Mutating a minibinder against a bacterial tryptophan--tRNA ligase

The target was a bacterial tryptophan--tRNA ligase, with this sequence: MNSETVKKRIMSGMRPTGKLHLGHYFGVLTNWVALQSEYECFFSIADLHALTTKFNCTENLAQDVTDVALDWLSCGIDPQTSTIYLQSLVPETAELHLYLSMITPQNWVERDPTLKDMAKMLRGGEVCENIGTAKDKELSYGLFGYPVLQTADIMSFNAELVPVGKDQVAHLEIARDIIRRFNHIYGSNFNEPKEKLTKTPLLKGLDGQKMGKSYGNDIKI

The starting binder had this sequence: DRFVRDPDAPYYGLDPSLLREAYPDLSDEEVQARYAAHVARNRSRPPSRLRRLLRSLRRRLFRR

Structure prediction before any mutation:
Amino acid sequence: MNSETVKKRIMSGMRPTGKLHLGHYFGVLTNWVALQSEYECFFSIADLHALTTKFNCTENLAQDVTDVALDWLSCGIDPQTSTIYLQSLVPETAELHLYLSMITPQNWVERDPTLKDMAKMLRGGEVCENIGTAKDKELSYGLFGYPVLQTADIMSFNAELVPVGKDQVAHLEIARDIIRRFNHIYGSNFNEPKEKLTKTPLLKGLDGQKMGKSYGNDIKI
Amino acid sequence: DRFVRDPDAPYYGLDPSLLREAYPDLSDEEVQARYAAHVARNRSRPPSRLRRLLRSLRRRLFRR
């Protein structure tokens, strides 16, 4: 009676930044609301991911978390059918991230297109501007490990699906590679997540051709 | 304070103050009913598999 009605787990998230691109942001939330009827949804407020780029801009982080949670609830994310969680309050994610770091080849991380996009944003001044007075936009160890932290977040709820656009399928393949290696080495059976392709509304006039305003692709966390 | 620990649930829950702010048109009674449903759902969920898997891994690696 109960085995054929199990909904697949889908996971997505956003960094709590406080900077909104309204059209894109609500386009993402509208898609999330629709997923709730078909999937067991887990939506991350990704405050640990926020630290990978804004480690020195933390004075508003708690308020940004609150504002994001309120936005999601107000737009129709339903806590009676979906899980809204704060990434830092799942400390097992950080432990898992460290274990994944032990086994992930450096060159797998270097080929992740998400990392290249984040590094470009740092060099372009898209991220926090109060990294002291030095113009050192060096790639921190934490930011380099962004694909590994993302993999840990996906594994934390054993997600089967991750909503992504076509241009983000490649970094999910890296996550599957990391998970496969972890399962092989330690004899675990975490799911290798599959992409759920999404049609992102095309908002060219609003997002300025995706320059400097993109902070929340669903799968970039 | 906006996410609360419930020792009978595997995940942190939402504080009722978030629900009150998110649904300003609801009465206090209606918000409390939604909060009660949220708590009941969280308590009905299975324990975290991640915690169980990590405990097993720690035992194999570190004999704890």

All structures and binding outcomes described here came from computer predictions of the complex, with nothing measured experimentally.

The first variant, L54V, ranked far worse than the starting design. Leu54, in the binder's third helix, had rested against the target's helical residues Glu92, Glu95 and Tyr99. Valine only grazed Glu95. It is shorter than leucine and less comfortable in a helix, and either trait could have contributed.

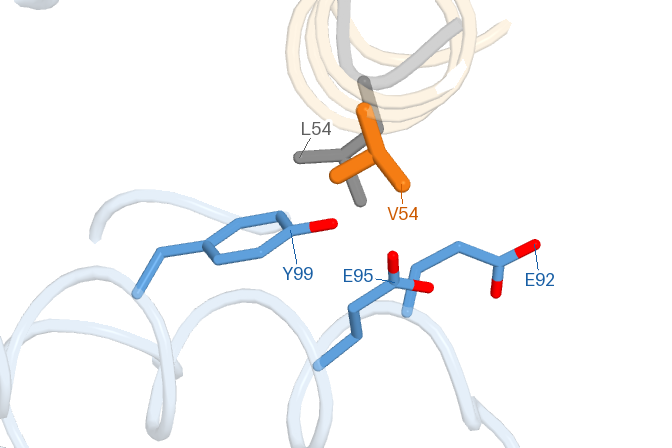
L54V beside target Glu92, Glu95 and Tyr99, with the old side chain in gray, the new one in orange and target residues in blue. These views use one predicted model apiece and draw its polar contacts as dashes; the text follows the consensus of the predictions, so the two can differ.

Y12L, in the binder's long opening loop, reduced predicted binding. Tyrosine had leaned on target Leu89, whereas leucine made only faint contact with Ile84 and Leu86 on the adjoining strand. Binder Phe3 also lost its hold on target Tyr85 and Leu89. The starting design remained the incumbent, the best design so far.

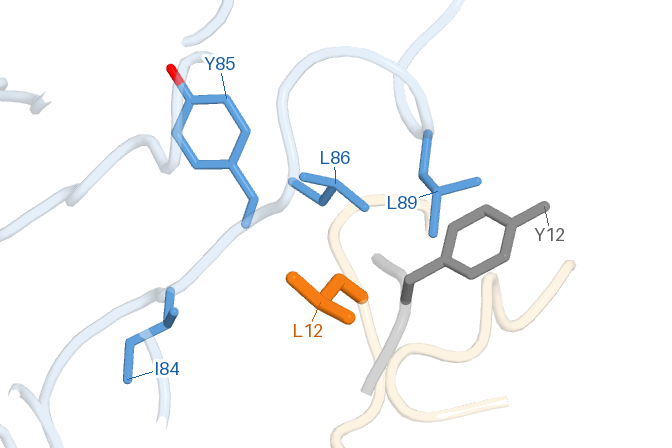
Y12L with target Ile84, Tyr85, Leu86 and Leu89.

At the same position, Y12Q ranked better and became the incumbent. Glutamine kept the contact with target Leu89, added Tyr85 and Leu86, and formed a hydrogen bond to the Leu86 backbone. Next door, binder Tyr11 gained a hydrogen bond to target Arg9. Even a hydrophobic stretch of protein has polar backbone groups, and glutamine's amide probably helped by pairing with one.

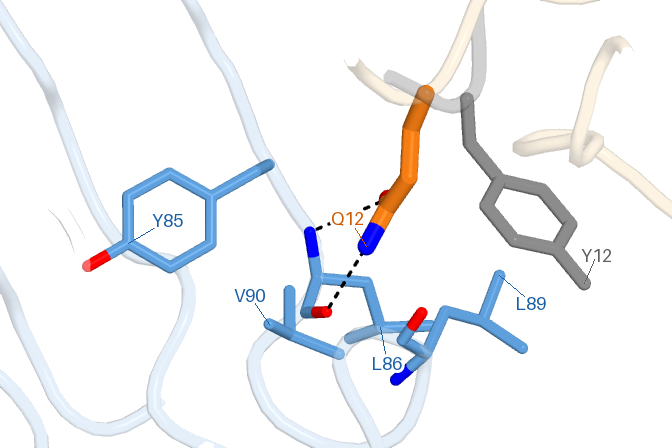
Y12Q with target Tyr85, Leu86, Leu89 and Val90.

The calculation strongly disfavored Q12L+L18A. Leucine at position 12 gave up the backbone hydrogen bond and merely brushed the target's strand. In the binder's first helix, Leu18 had covered target Ala69, Leu70 and Leu73, but alanine hardly reached Leu70. The binder also moved on the target, and its Phe3 lost several partners. Both mutations removed contacts, so neither can take the blame alone.

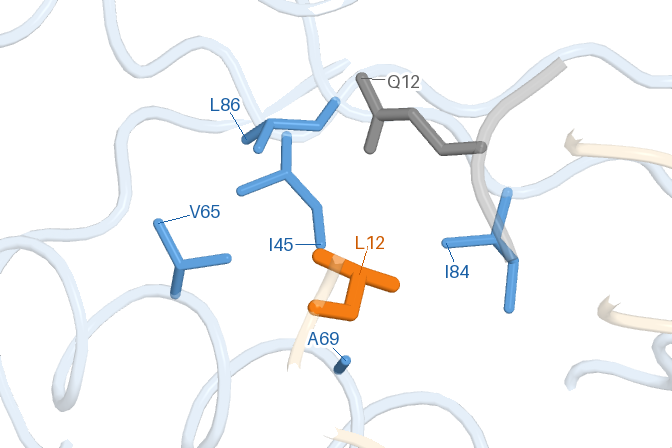
Q12L with target Ile45, Val65, Ala69, Ile84 and Leu86, showing the old binder superimposed on the new pose.

A37V+L53E was expected to be a much weaker binder than the incumbent. The complex took a different arrangement, with Val37 in the binder's second helix meeting target Thr66, where alanine had skimmed Gln80. In the third helix, Glu53 still lay against target Phe190, as leucine had. A negative charge is usually a poor partner for an aromatic face, but its effect could not be separated from that of the valine.

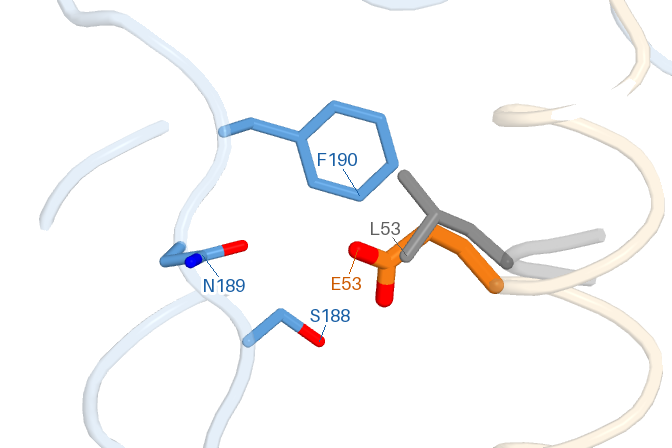
L53E with target Ser188, Asn189 and Phe190.

Predicted binding fell sharply with R45S. From the loop before the binder's third helix, Arg45 had made a salt bridge to target Glu40 and a hydrogen bond to Thr83, both on strands. Serine, short and uncharged, kept no consistent contact with the target. Binder Phe3 and Tyr11 lost interactions too, suggesting that the arginine helped position more than its own loop.

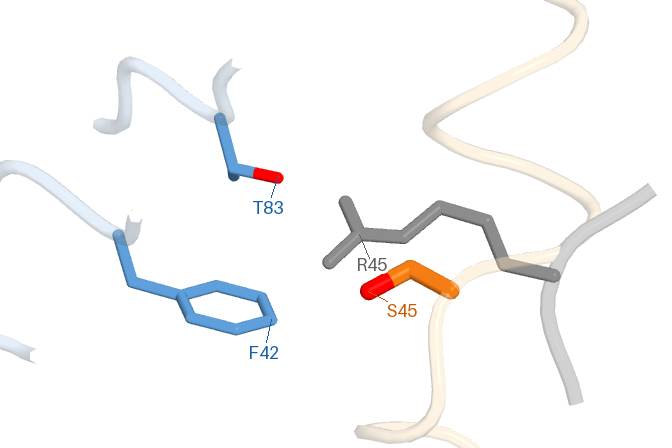
R45S with target Phe42 and Thr83, showing the old binder superimposed on the new pose.

L18F also ranked far below the incumbent. The ring kept target Leu70 and picked up Thr66, but abandoned Ala69 and Leu73, while binder Phe3 came away from target Ile84 and Tyr85. Both side chains are hydrophobic, so shape was the likelier issue: branched leucine seemed to fit this helix surface better than a broad, flat ring.

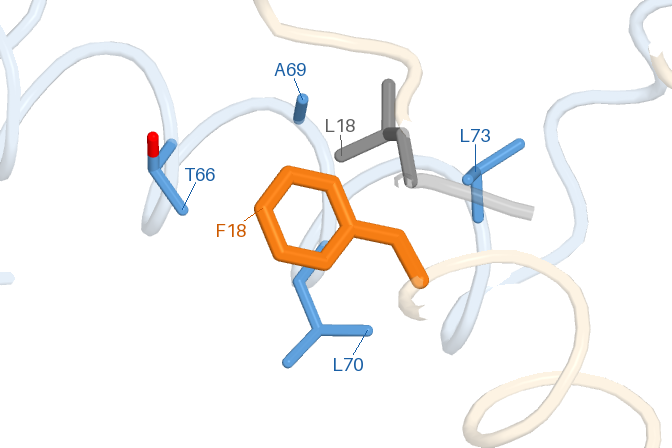
L18F with target Thr66, Ala69, Leu70 and Leu73.

With Q12N+E21D, predicted binding was essentially unchanged, and the incumbent stayed. Asparagine lost the contact with target Tyr85 but still touched Leu89 and hydrogen-bonded to the backbone of Ile84 and Leu86. In the first helix, Asp21 retained little of glutamate's contact with target Leu70. The result fit the idea that an amide suits position 12, although the two mutations could have offset each other.

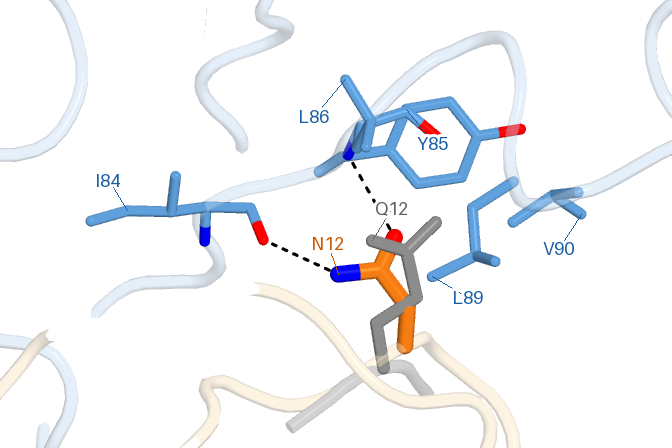
Q12N with target Ile84, Tyr85, Leu86, Leu89 and Val90.

Q12F+R60L was heavily disfavored. Phenylalanine nestled against target Tyr85, Leu86 and Val90, but had no side-chain group to replace glutamine's hydrogen bond. Near the end of the third helix, Arg60 had bonded to the backbone of target Tyr186, which leucine scarcely touched. Each mutation thus removed a hydrogen bond to the target's backbone, and either or both may have mattered.

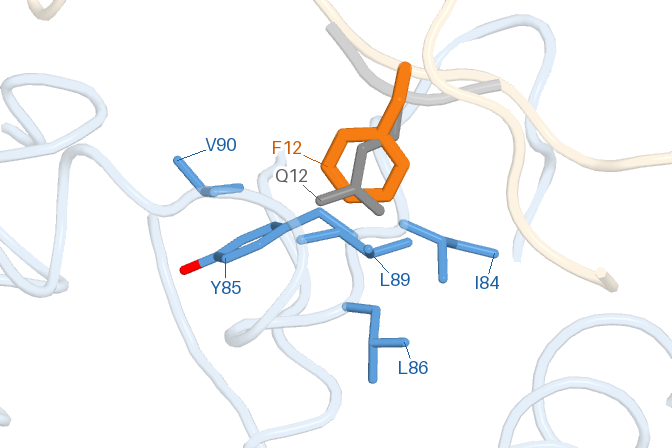
Q12F with target Ile84, Tyr85, Leu86, Leu89 and Val90.

The calculation placed L14T far behind the incumbent. Leu14, in the loop just before the first helix, had spanned Leu73 on the target's helix and Pro79 in the following loop. Threonine managed only slight contact with Pro79. It was probably too small and too polar to cover this greasy patch.

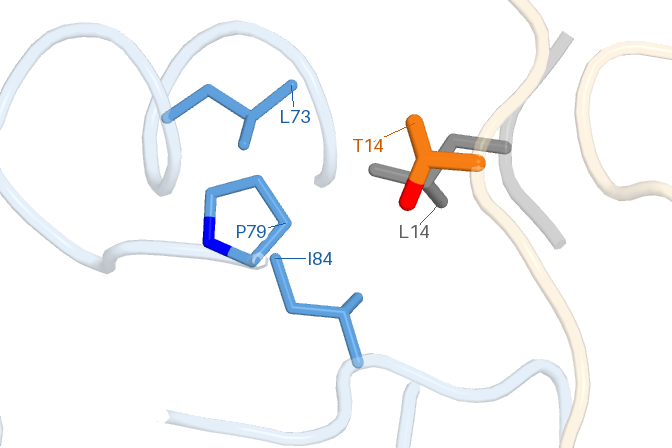
L14T with target Leu73, Pro79 and Ile84.

E21F+L54P ranked far worse, and the prediction could not place the binder reliably. Previously, Glu21 had touched target Leu70, and Leu54 had met Glu92 and Tyr99. Proline lacks the backbone NH that a helix needs, so disruption of the third helix was a plausible cause. The phenylalanine was never tried alone, however, and there were no trustworthy new contacts to interpret.

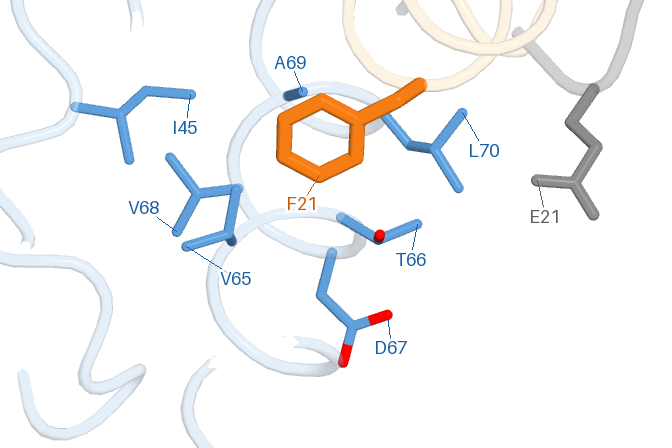
E21F with target Ile45 and Val65 through Leu70, showing the variant overlaid on the earlier design's pose.

F3I was expected to be a weaker binder. In the opening loop, Phe3 had occupied a hydrophobic site formed by target Val65 and Ala69 on a helix and Ile45, Ile84, Tyr85 and Leu86 on strands. Isoleucine held on to Leu86 alone. The site appeared to need the reach and area of the ring.

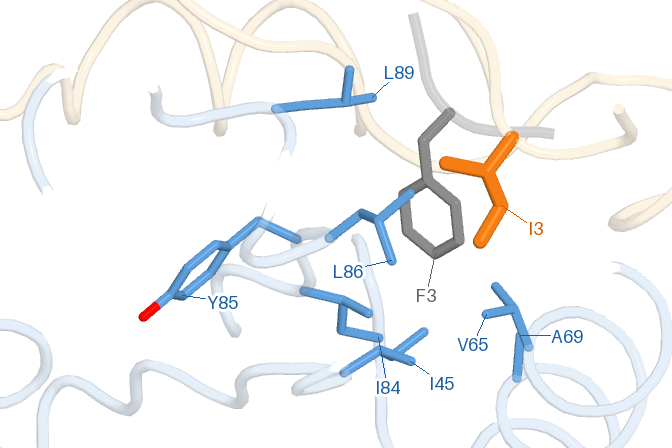
F3I with target Ile45, Val65, Ala69, Ile84, Tyr85, Leu86 and Leu89.

For F3L+A22E, predicted binding was greatly reduced. Leu3 found no lasting partner in the site that phenylalanine had filled. In the first helix, Glu22 kept alanine's contact with target Leu73 and added Ser74, but brought a charge to a hydrophobic surface. The binder slid, and its Tyr11 lost target Arg9, Phe42 and Phe157. The vacated site echoed F3I, though the glutamate may have added to the cost.

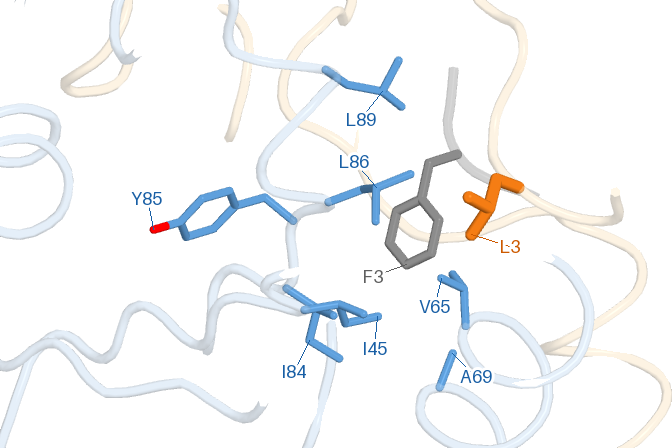
F3L with target Ile45, Val65, Ala69, Ile84, Tyr85, Leu86 and Leu89.

L50I+L53V improved predicted binding and became the incumbent, with Gln12 carried along. Both positions lie in the third helix. Ile50 kept leucine's contacts with target Glu92 and Ser156 and also reached Phe190, while Val53 stayed against Phe190 as leucine had. Binder Leu54 regained target Glu95. The pair may have fitted more snugly around the Phe190 ring, but neither mutation was tried separately.

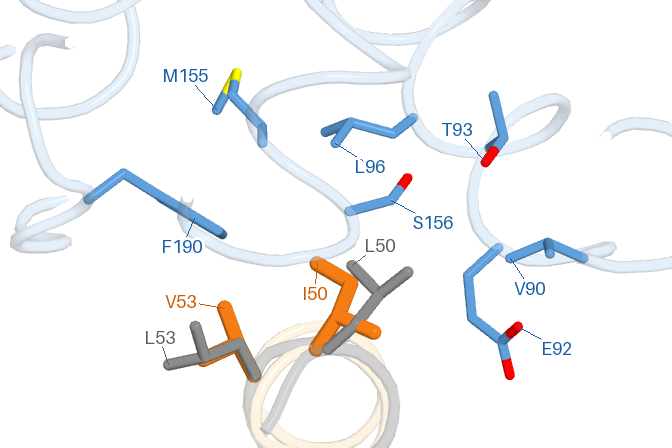
L50I+L53V with target Val90, Glu92, Thr93, Leu96, Met155, Ser156 and Phe190.

Against this incumbent, L14Q+L19F ranked much worse. Gln14 left the target's Leu73 and Pro79 for Ala69. Phe19, in the first helix, settled onto the vacated pair, which Leu19 had only brushed. Meanwhile binder Phe3 lost target Ala69, Ile84 and Tyr85. As with L14T, a polar residue at position 14 accompanied a large decline, though the new ring could also have been responsible.

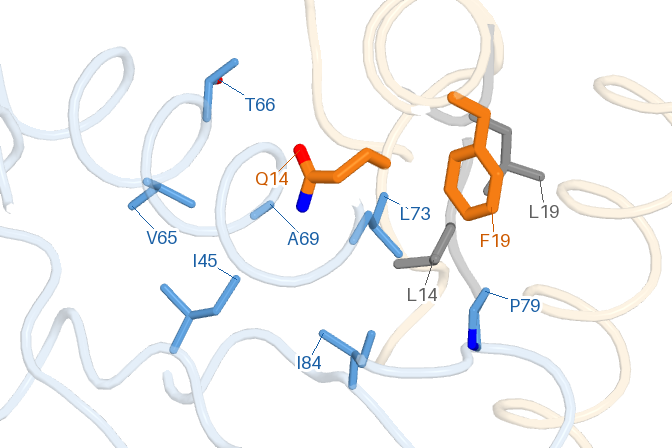
L14Q+L19F with target Ile45, Val65, Thr66, Ala69, Leu73, Pro79 and Ile84.

A22S was strongly disfavored as well. Serine touched target Leu73 just as alanine had, while hydrogen bonds from binder His38 and Arg41 to the target's Pro79 and Gln80 were rearranged. These contacts did not explain so large a drop. A hydroxyl beside leucine, or serine's weaker preference for helices, may have played a part.

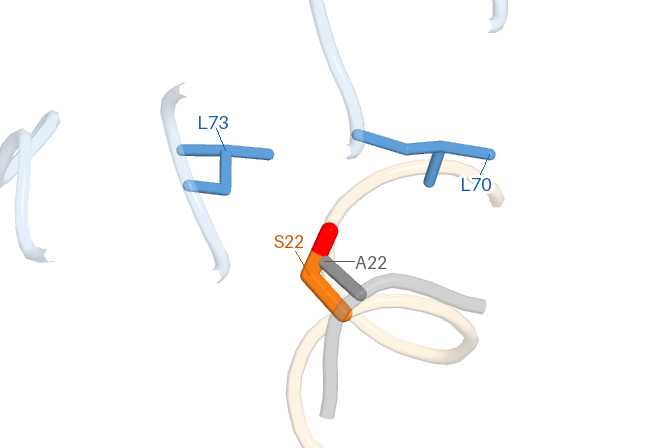
A22S with target Leu70 and Leu73.

The best design overall was Y12Q+L50I+L53V, which ranked better than the start and had a confidently predicted interface. Its sequence was: DRFVRDPDAPYQGLDPSLLREAYPDLSDEEVQARYAAHVARNRSRPPSRIRRVLRSLRRRLFRR

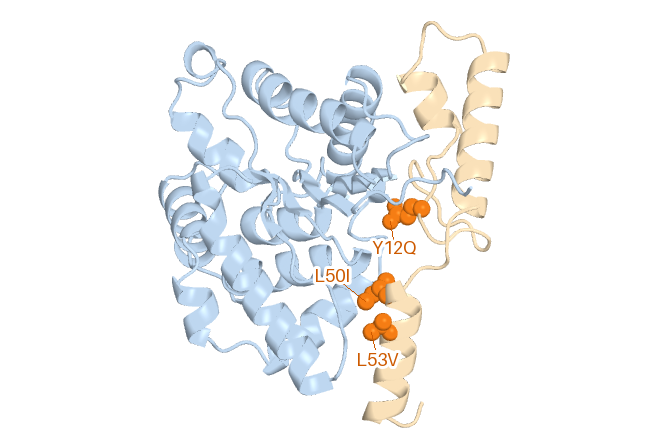
The whole final complex, with the target in pale blue, the binder in pale orange and the side chains that differ from the start as orange spheres.

For this target, the predictions favor hydrophobic side chains of the right shape, supported by well-placed polar ones. The binder's Phe3 fills the site between the target's helix and strands, while its Leu14, Leu18 and Ala22 cover target Leu73 and its neighbors. At binder position 12, the preference is for an amide that can bond to the target's Leu86 backbone: glutamine, or possibly asparagine. Position 45 favors arginine, long and positive enough to reach target Glu40 and Thr83.

On the binder's third helix, the calculation favors Ile50 and Val53 together at target Phe190, and leucine at 54 against Glu92, Glu95 and Tyr99. Binder Arg41, Arg51, Leu57, Arg58 and Leu61 also contribute to the modelled interface, but were never varied.

The predictions argue against a smaller aliphatic residue at 3, leucine at 12, threonine at 14, phenylalanine at 18, serine at 22 or 45, and valine at 54. Glutamate at 53, proline at 54 and leucine at 60 also look risky, though each was seen only alongside another mutation.